The target is a bacterial DUF4367 domain-containing protein.

Target sequence: MNIRCLKGFILCFLTILCGSAQAAPLDPCALLTKQEAETLTGEGITAPELKDSHNPLGQRMCLYTTGTTSRLIQVSVIRTADMTPKVLKHGQSAAKVYQGTKEMLVPMEKVSGIGDDACWGTPGLHILKGETYVLISVGNTNKRENLDLARRIADKVLSRL

Starting minibinder sequence: DDDDDDDDDDYSKEAAKKLLRELRDAEESGDENSEKFQRKINEAILLIQLLKVEEDSPEIRELRDLLERLKRAQAEYVESQ

The two are predicted to dock like this:
């Protein structure tokens, strides 16, 4: 009894460890809670909506809609680990997507003190941290207060990366 | 040299055609500085990042040229604020 139970327990334990080695896709809705979005905007938020277009770059995003002004907040993530094998085989990475995007922004404003690198330009705050490219869009980039809001959201999002 | 990849090229070509139409429609309606339009510009930029330079189809070149025009227009708008 003891030996058979111990063998079954060890086998289950090893199976669990092997399963834990596989990374699940990042859920951007887990990076900013509904309540955090409400606190930062001062408005009620409709339930956060996960959007996955099945982009080969592995892009996923969470959408937050404010109840009073109907502002749309978007937290988009691209991780190297979430890219398709074909894209990875061609040498793509989150860092390369970030750099290529940054090079295409006009105007582009560098933002210090956020992630490994960050910049402000259409359609929001672009951040690289490790192998994750985060884009936070809260409204038109022509409005300076939108950068301030995006930076506050970034503090919450990056704390969970 | 591998023809097995033609379906992926067709998908990207169709995505580029759709984005071109959407961006041109927004430009013609005078909506090219809205937040919705800015998000469409980002979709187009990401599509270009996805595709290699060697896969530069007429549709991708057209999308790139449109993006350059829209970026200049946006920069002029921001400067005027």
């Amino acid at each position: 009894m003891n030996i058979r139970c111990l063998k079954g327990f060890i086998l289950c334990f090893l199976t669990i460890l092997c399963g834990s080695a596989q990374a699940a896709p990042l859920d951007p809705c887990a990076l900013l809670t509904k309540q955090e979005a409400e606190t930062l905007t001062g408005e009620g938020i409709t339930a956060p909506e996960l959007k996955d277009s099945h982009n080969p770059l592995g892009q996923r995003m969470c959408l937050y809609t404010t109840g009073t002004t109907s502002r749309l907040i978007q937290v988009s993530v691209i991780r190297t680990a979430d890219m398709t094998p074909k894209v990875l085989k061609h040498g793509q990475s989150a860092a390369k997507v970030y750099q290529g995007t940054k090079e295409m922004l006009v105007p582009m404003e560098k933002v210090s003190g956020i992630g490994d690198d960050a910049c402000w330009g259409t359609p929001g705050l672009h951040i690289l941290k490790g192998e994750t490219y985060v884009l936070i869009s809260v409204g038109n980039t022509n409005k300076r207060e939108n950068l301030d809001l995006a930076r506050r959201i970034a503090d919450k999002v990056l704390s969970r990366l | 040299d591998d023809d097995d990849d033609d379906d992926d090229d067709d998908y990207s070509k169709e995505a580029a055609k759709k984005l071109l139409r959407e961006l041109r429609d927004a430009e013609e309606s005078g909506d090219e500085n809205s937040e919705k339009f800015q998000r469409k510009i980002n979709e187009a930029i990401l599509l270009i990042q996805l595709l290699k330079v060697e896969e530069d189809s007429p549709e991708i070149r057209e999308l790139r040229d449109l993006l350059e025009r829209l970026k200049r227009a946006q920069a002029e708008y921001v400067e005027s604020q």

All structures and binding outcomes described here were predicted by computation, and none was measured.

## Candidate 1

In the starting binder, which served as the initial reference, N42E+I48F+L50F was predicted to reduce binding sharply. On the binder's second helix, N42 had rested against target P123, I48 against target M104, and L50 against target P56 and L57. The mutant could not be placed reliably on the target, so its contacts offered no explanation.

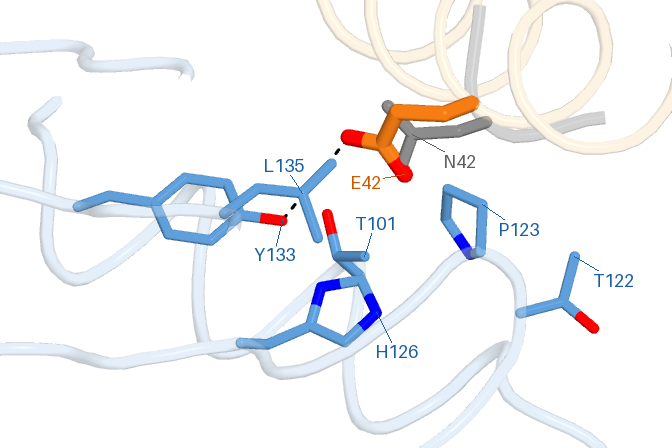
N42E near target P123, H126 and Y133, with the old side chain gray, the new one orange and target residues blue. These views use one predicted model apiece and draw its polar contacts as dashes; some don't hold up in repeat predictions, and the text doesn't count them.

## Candidate 2

Applied to the reference, L46M+K52E+A75Y disfavored predicted binding. Methionine at binder position 46 traded the nonpolar target residues L57 and I78 for Q59, T101 and Y133. In helix 3, tyrosine lost alanine's contact with target V106, while loop position 52 made no lasting contact either way. Binder R39 also lost its hydrogen bonds, so several losses may have contributed.

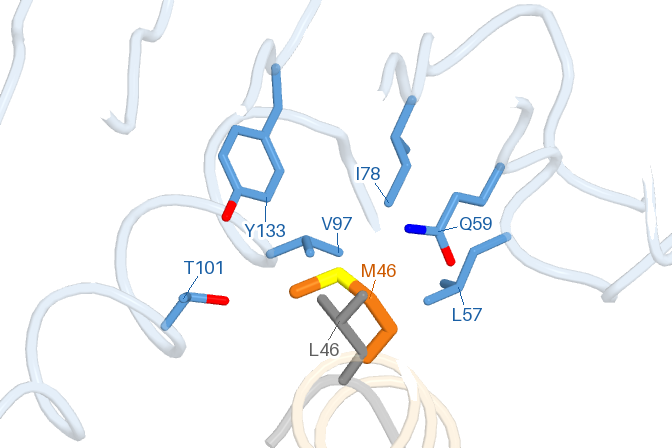
L46M among target L57, Q59, I78, T101 and Y133.

## Candidate 3

With E35N+L46N+L50W, the reference was expected to be matched as a binder. Binder N35 gained hydrogen bonds to target S137 and the G139 backbone, and the larger W50 extended to target N55. However, binder N46 only grazed the surface, and R39 let go of target L72 and S137. Gains and losses may have cancelled, and the reference stayed.

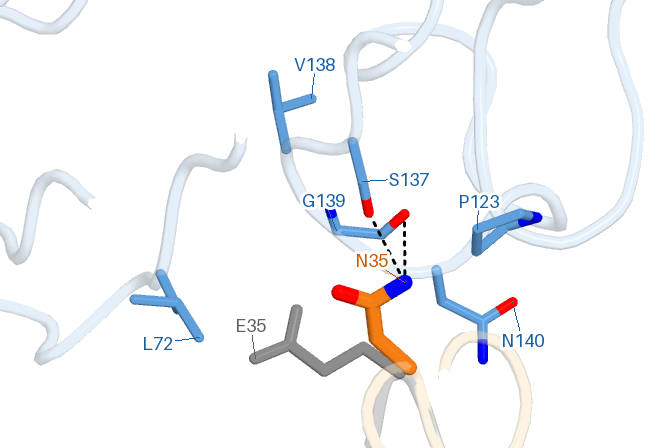
E35N beside target S137, G139 and N140.

## Candidate 4

For D5T+Q74M+A75L, predicted affinity remained about that of the reference. In helix 3, methionine replaced a hydrogen bond to target T122 with packing, and leucine kept alanine's contact with target V106. Loop position 5 lost only a glancing contact with target K86. These exchanges appeared tolerable but were not kept.

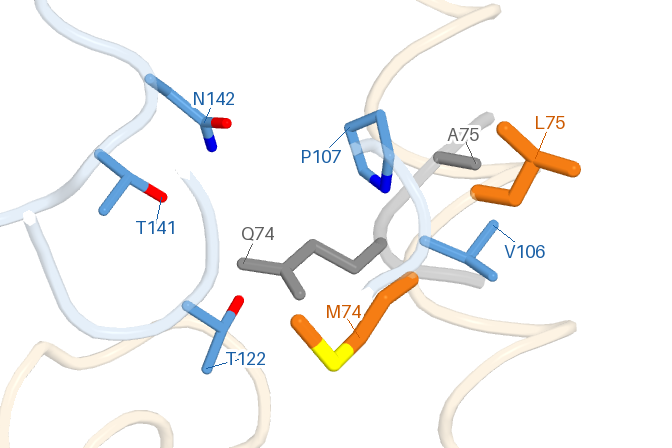
Q74M+A75L near target V106, P107 and T122.

## Candidate 5

In the V53E+K71Q+V78A variant, modelled recognition of the target improved over the reference. Binder K71 had lain against target M104 and V106; glutamine hydrogen-bonded to the backbone of both. Its amide can both donate and accept hydrogen bonds, which suits exposed backbone. Farther along helix 3, A78 settled against target N142, while loop residue E53 made no stable contact. No mutation was tested alone, and all three entered the new reference.

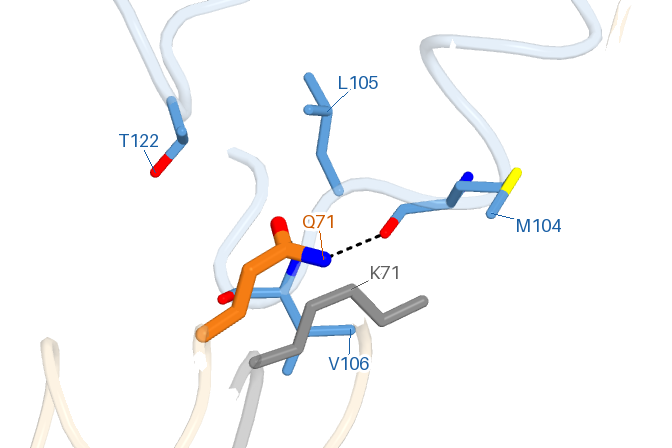
K71Q beside target M104, L105 and V106.

## Candidate 6

With R39F+L46Y+Q71A in place, the binder was predicted to fall far short of the reference. No reliable bound arrangement emerged. Alanine could not supply the side-chain hydrogen bonds of binder Q71, and tyrosine may have crowded leucine's site at target L57 and I78. The effect of replacing binder R39, which had touched target L72 and P123, could not be separated from these.

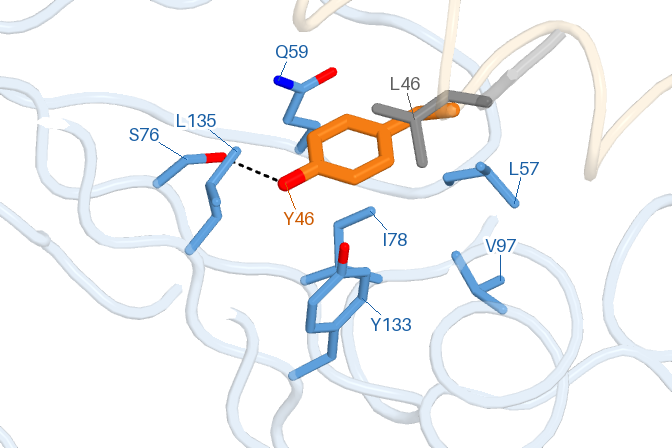
L46Y near target L57, Q59, I78 and Y133.

## Candidate 7

In this binder, E35Q+Q38D+R39F boosted predicted binding. In helix 2, F39 kept arginine's contacts with target L72 and P123 and added Q74 and S137, suggesting that a flat ring suited this partly nonpolar patch. Binder Q35 gained a hydrogen bond to the target L72 backbone. The shorter D38 stayed against target T122 and P123 but lost the bonds to T141. The three mutations were carried forward together as the new reference.

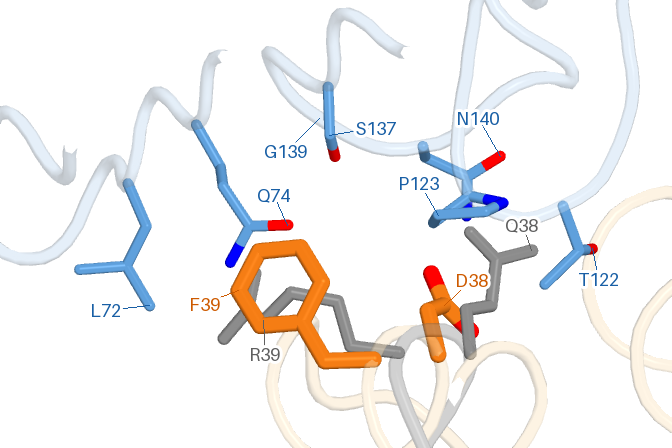
R39F+Q38D near target L72, Q74, T122, P123 and S137.

## Candidate 8

Against I45Q+R72Y+A75W, the reference was expected to be much the better binder. Binder I45 had packed against target T101 and M104; glutamine gave up M104 and bonded to the target T122 backbone. In helix 3, Y72 loosened the contact with target V106, although W75 reached target P107 and N142. Binder F39 also lost target P123 and S137, suggesting that the disturbance spread along the interface.

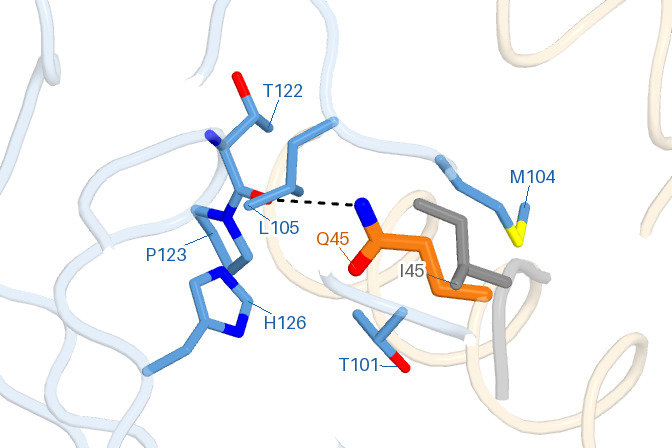
I45Q among target T101, M104 and T122.

## Candidate 9

For Y11W+N42F+A75I, computed affinity fell below that of the reference. Binder F42 reached beyond target P123 to H126, Y133 and L135, and I75 lay against target V106 and P107. In helix 1, W11 lost tyrosine's contact with target P56. That loss, or the cost of fitting a ring at position 42, may have outweighed the added packing.

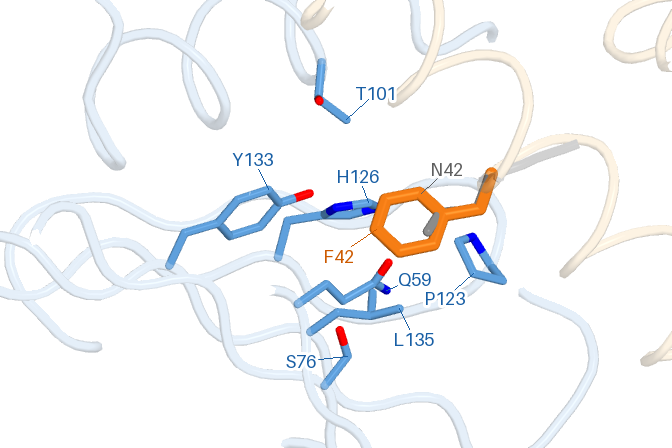
N42F facing target P123, H126, Y133 and L135.

## Candidate 10

In the F39Y+Q49L+A78G variant, predicted recognition was poorer than in the reference. Binder Y39 kept the same partners, and L49 retained its backbone hydrogen bond to target Q92 while adding target T101. G78 hardly reached target N142, and binder D8 stopped packing against target K86. Glycine also tends to destabilize helices, a possible cost that was not isolated here.

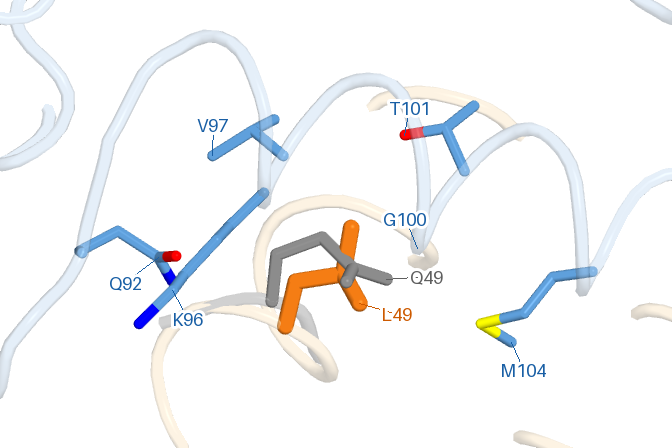
Q49L near target Q92, V97, G100 and T101.

## Candidate 11

With D7S+D8E+Q49N in place, the binder was predicted to roughly match the reference, which was retained. In helix 1, position 7 had no lasting contact and E8 merely brushed target K86. The shorter N49 lost target V97 but hydrogen-bonded to T101. Its bond to target Q92 survived, as might be expected of one made by the binder's backbone.

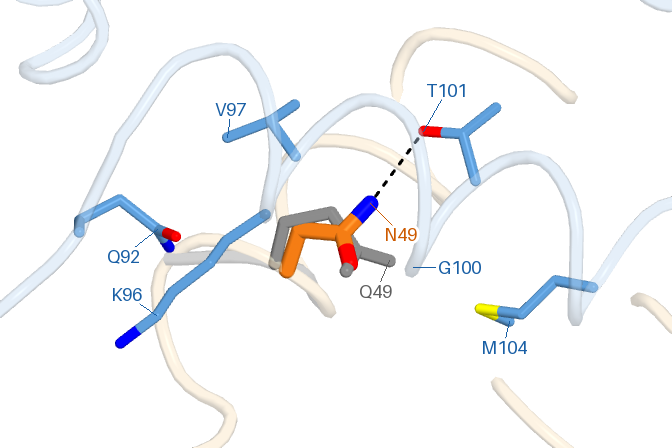
Q49N beside target Q92, V97, G100 and T101.

## Candidate 12

In this binder, D8E+L50M+L67Y reduced predicted binding. Binder E8 gained a hydrogen bond to target T84, Y67 gained one to the target M104 backbone, and M50 kept leucine's partners. Elsewhere, binder Q49, Q71 and R72 lost packing against target V97, L105 and V106, respectively. The new polar contacts may not have repaid this lost nonpolar contact.

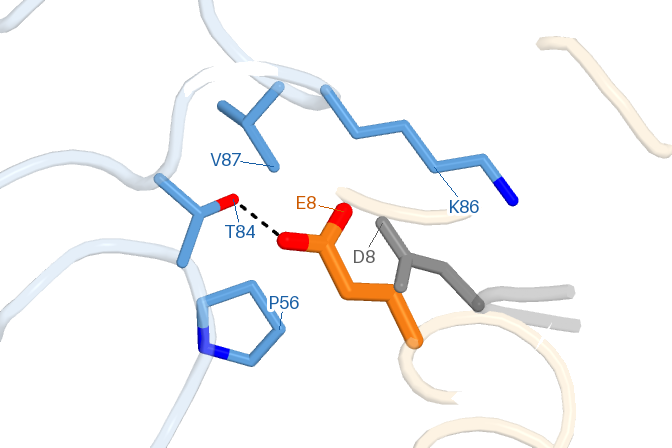
D8E near target P56, T84 and K86.

## Candidate 13

Applied to the reference, Y11F+Q49M+L50I was about neutral for modelled binding and was not kept. Binder M49 reproduced glutamine's contacts, so an amide seemed unnecessary there. I50 covered target P56 and L57 and added N55. Binder F11 lost target P56, suggesting that this contact was dispensable and casting more suspicion on the other mutations of candidate 9.

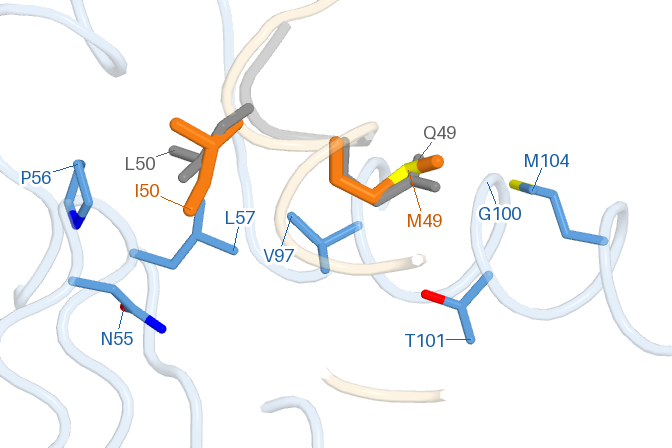
Q49M+L50I near target N55, P56, L57, V97 and G100.

## Candidate 14

Compared with Q35D+F39R+N42F, the reference was expected to remain the better binder. The shorter D35 lost the hydrogen bond to the target L72 backbone, and R39 held only L72 of the patch that phenylalanine had covered. Binder F42 again reached target H126, Y133 and L135, but this packing apparently did not compensate.

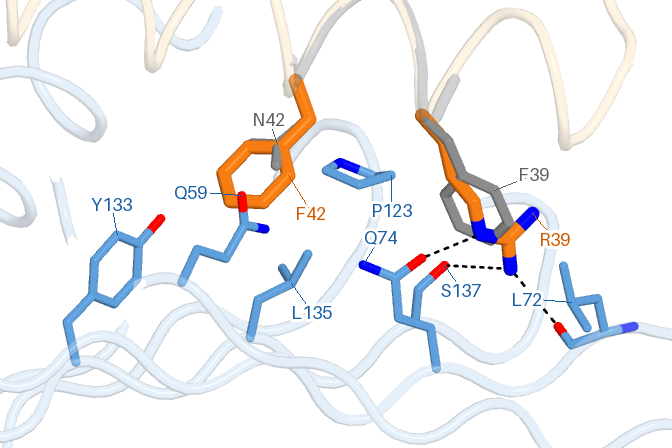
N42F+F39R among target L72, Q74, P123, Y133 and L135.

## Candidate 15

For Q35M+F39R+E54M, predicted affinity was diminished relative to the reference. This time binder R39 hydrogen-bonded to target Q74, S137 and the L72 backbone, and loop residue M54 reached target K86 and H90. Yet M35 lost glutamine's hydrogen bond, and binder L46, R72 and A78 all lost packing. Both returns to arginine were consistent with a preference for a ring, although both also removed binder Q35.

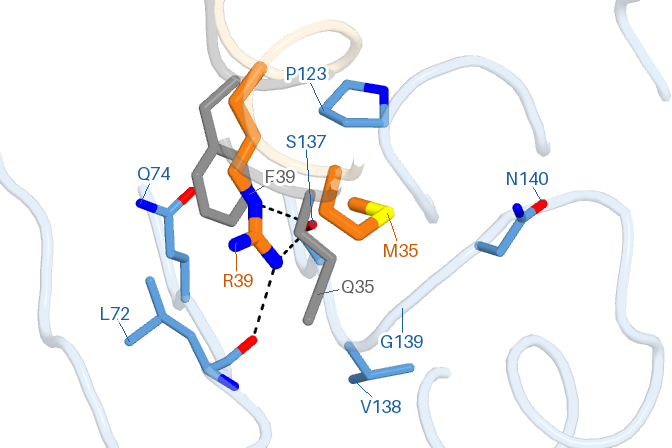
F39R+Q35M near target L72, Q74, S137 and G139.

## Candidate 16

In the F39Y+L50M+E79L variant, computed recognition was about equal to that of the reference, which stayed in place. Binder Y39 preserved the ring contacts and added a hydrogen bond to target S137. M50 covered target N55, P56 and L57, while L79 made no stable contact. This tolerance suggested that the setbacks of candidates 10 and 12 owed more to the mutations accompanying F39Y and L50M.

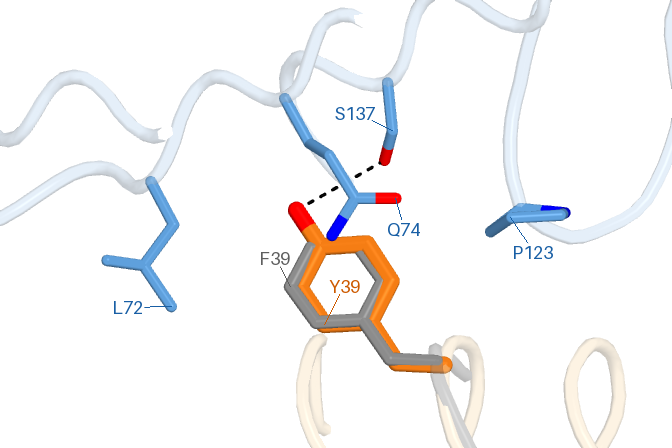
F39Y against target L72, Q74, P123 and S137.

## Candidate 17

With L46F+R72Q+Q74S in place, the binder was predicted to underperform the reference. Binder F46 retained target L57 and I78 and added Q59, V97, T101 and Y133. In helix 3, Q72 only skimmed target V106, and S74 lost a faint contact with target T122. Crowding by the ring or weaker support from helix 3 could have been responsible; the contacts did not settle which.

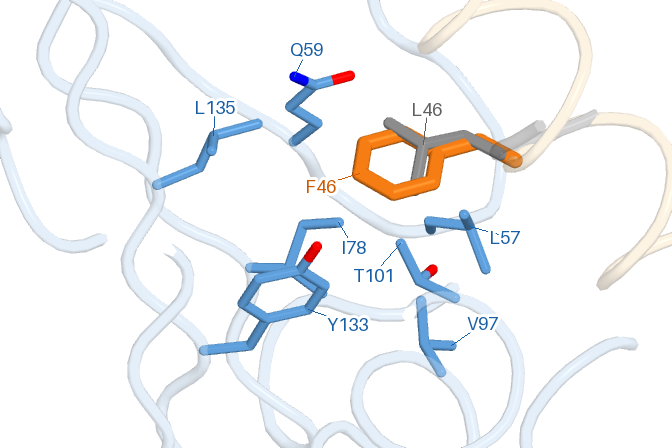
L46F among target L57, Q59, I78, V97, T101 and Y133.

## Candidate 18

In this binder, L46A+L50D+E79F greatly reduced predicted binding. Alanine scarcely reached target L57 and I78, while aspartate lost target P56 and put a charge beside the nonpolar L57. F79 only grazed target N142. The binder shifted, and its F39 lost target L72 and Q74. Removing both leucines probably deprived helix 2 of a hydrophobic anchor.

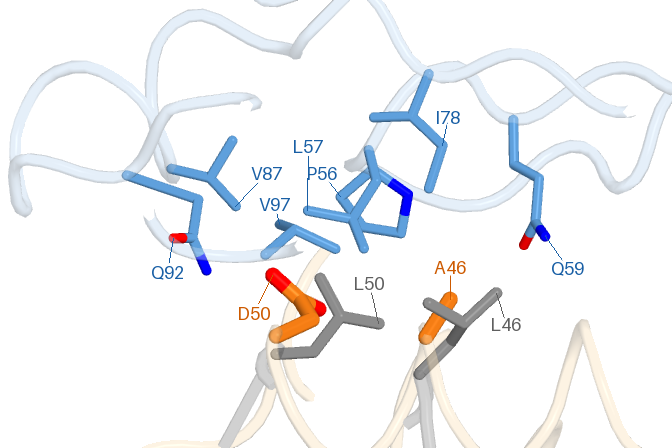
L46A+L50D near target P56, L57, Q59 and I78.

## What the predictions favored

The best design was candidate 7, which combined E35Q+Q38D+R39F with the earlier V53E+K71Q+V78A. Its interface was modelled with confidence, and it was predicted to bind far better than the starting design.

Final sequence: DDDDDDDDDDYSKEAAKKLLRELRDAEESGDENSQKFDFKINEAILLIQLLKEEEDSPEIRELRDLLERLQRAQAEYAESQ

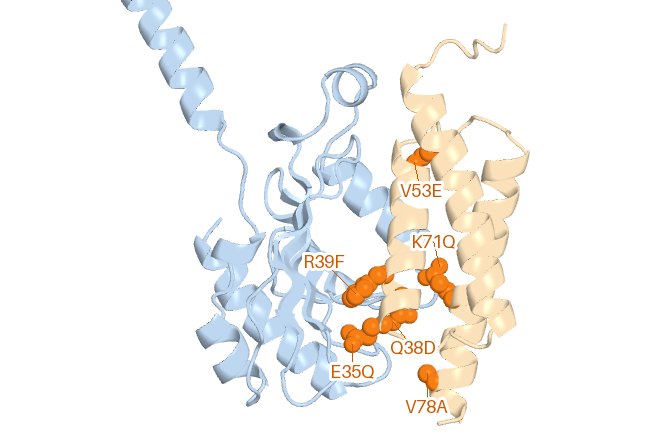
The final complex, with the target pale blue, the binder pale orange and side chains that differ from the start shown as orange spheres.

Binder helix 2 carried most of the interface. The predictions favored an aromatic ring at position 39, against target L72, Q74, P123 and S137, together with binder Q35 and D38. Aliphatic side chains at binder positions 45 and 48 covered target M104. Leucine at 46 suited target L57 and I78, although asparagine was tolerated in one combination. Position 50 accepted several hydrophobic side chains against target P56 and L57, and position 49 accepted glutamine, asparagine or methionine. On helix 3, the favored arrangement had Q71 bonding to the backbone of target M104 and V106, R72 against target V106, and a small alanine at 78 beside target N142.

The predictions disfavored designs with glutamate or phenylalanine at binder position 42, glutamine at 45, methionine at 46, aromatic rings at 46 or 75, or alanine at 46 paired with aspartate at 50. Each came with other mutations, so these were warnings about combinations. Overall, the predictions favored keeping the nonpolar packing of helix 2 and flanking it with neutral amides that reached the target backbone, rather than adding bulk for the sake of more contacts.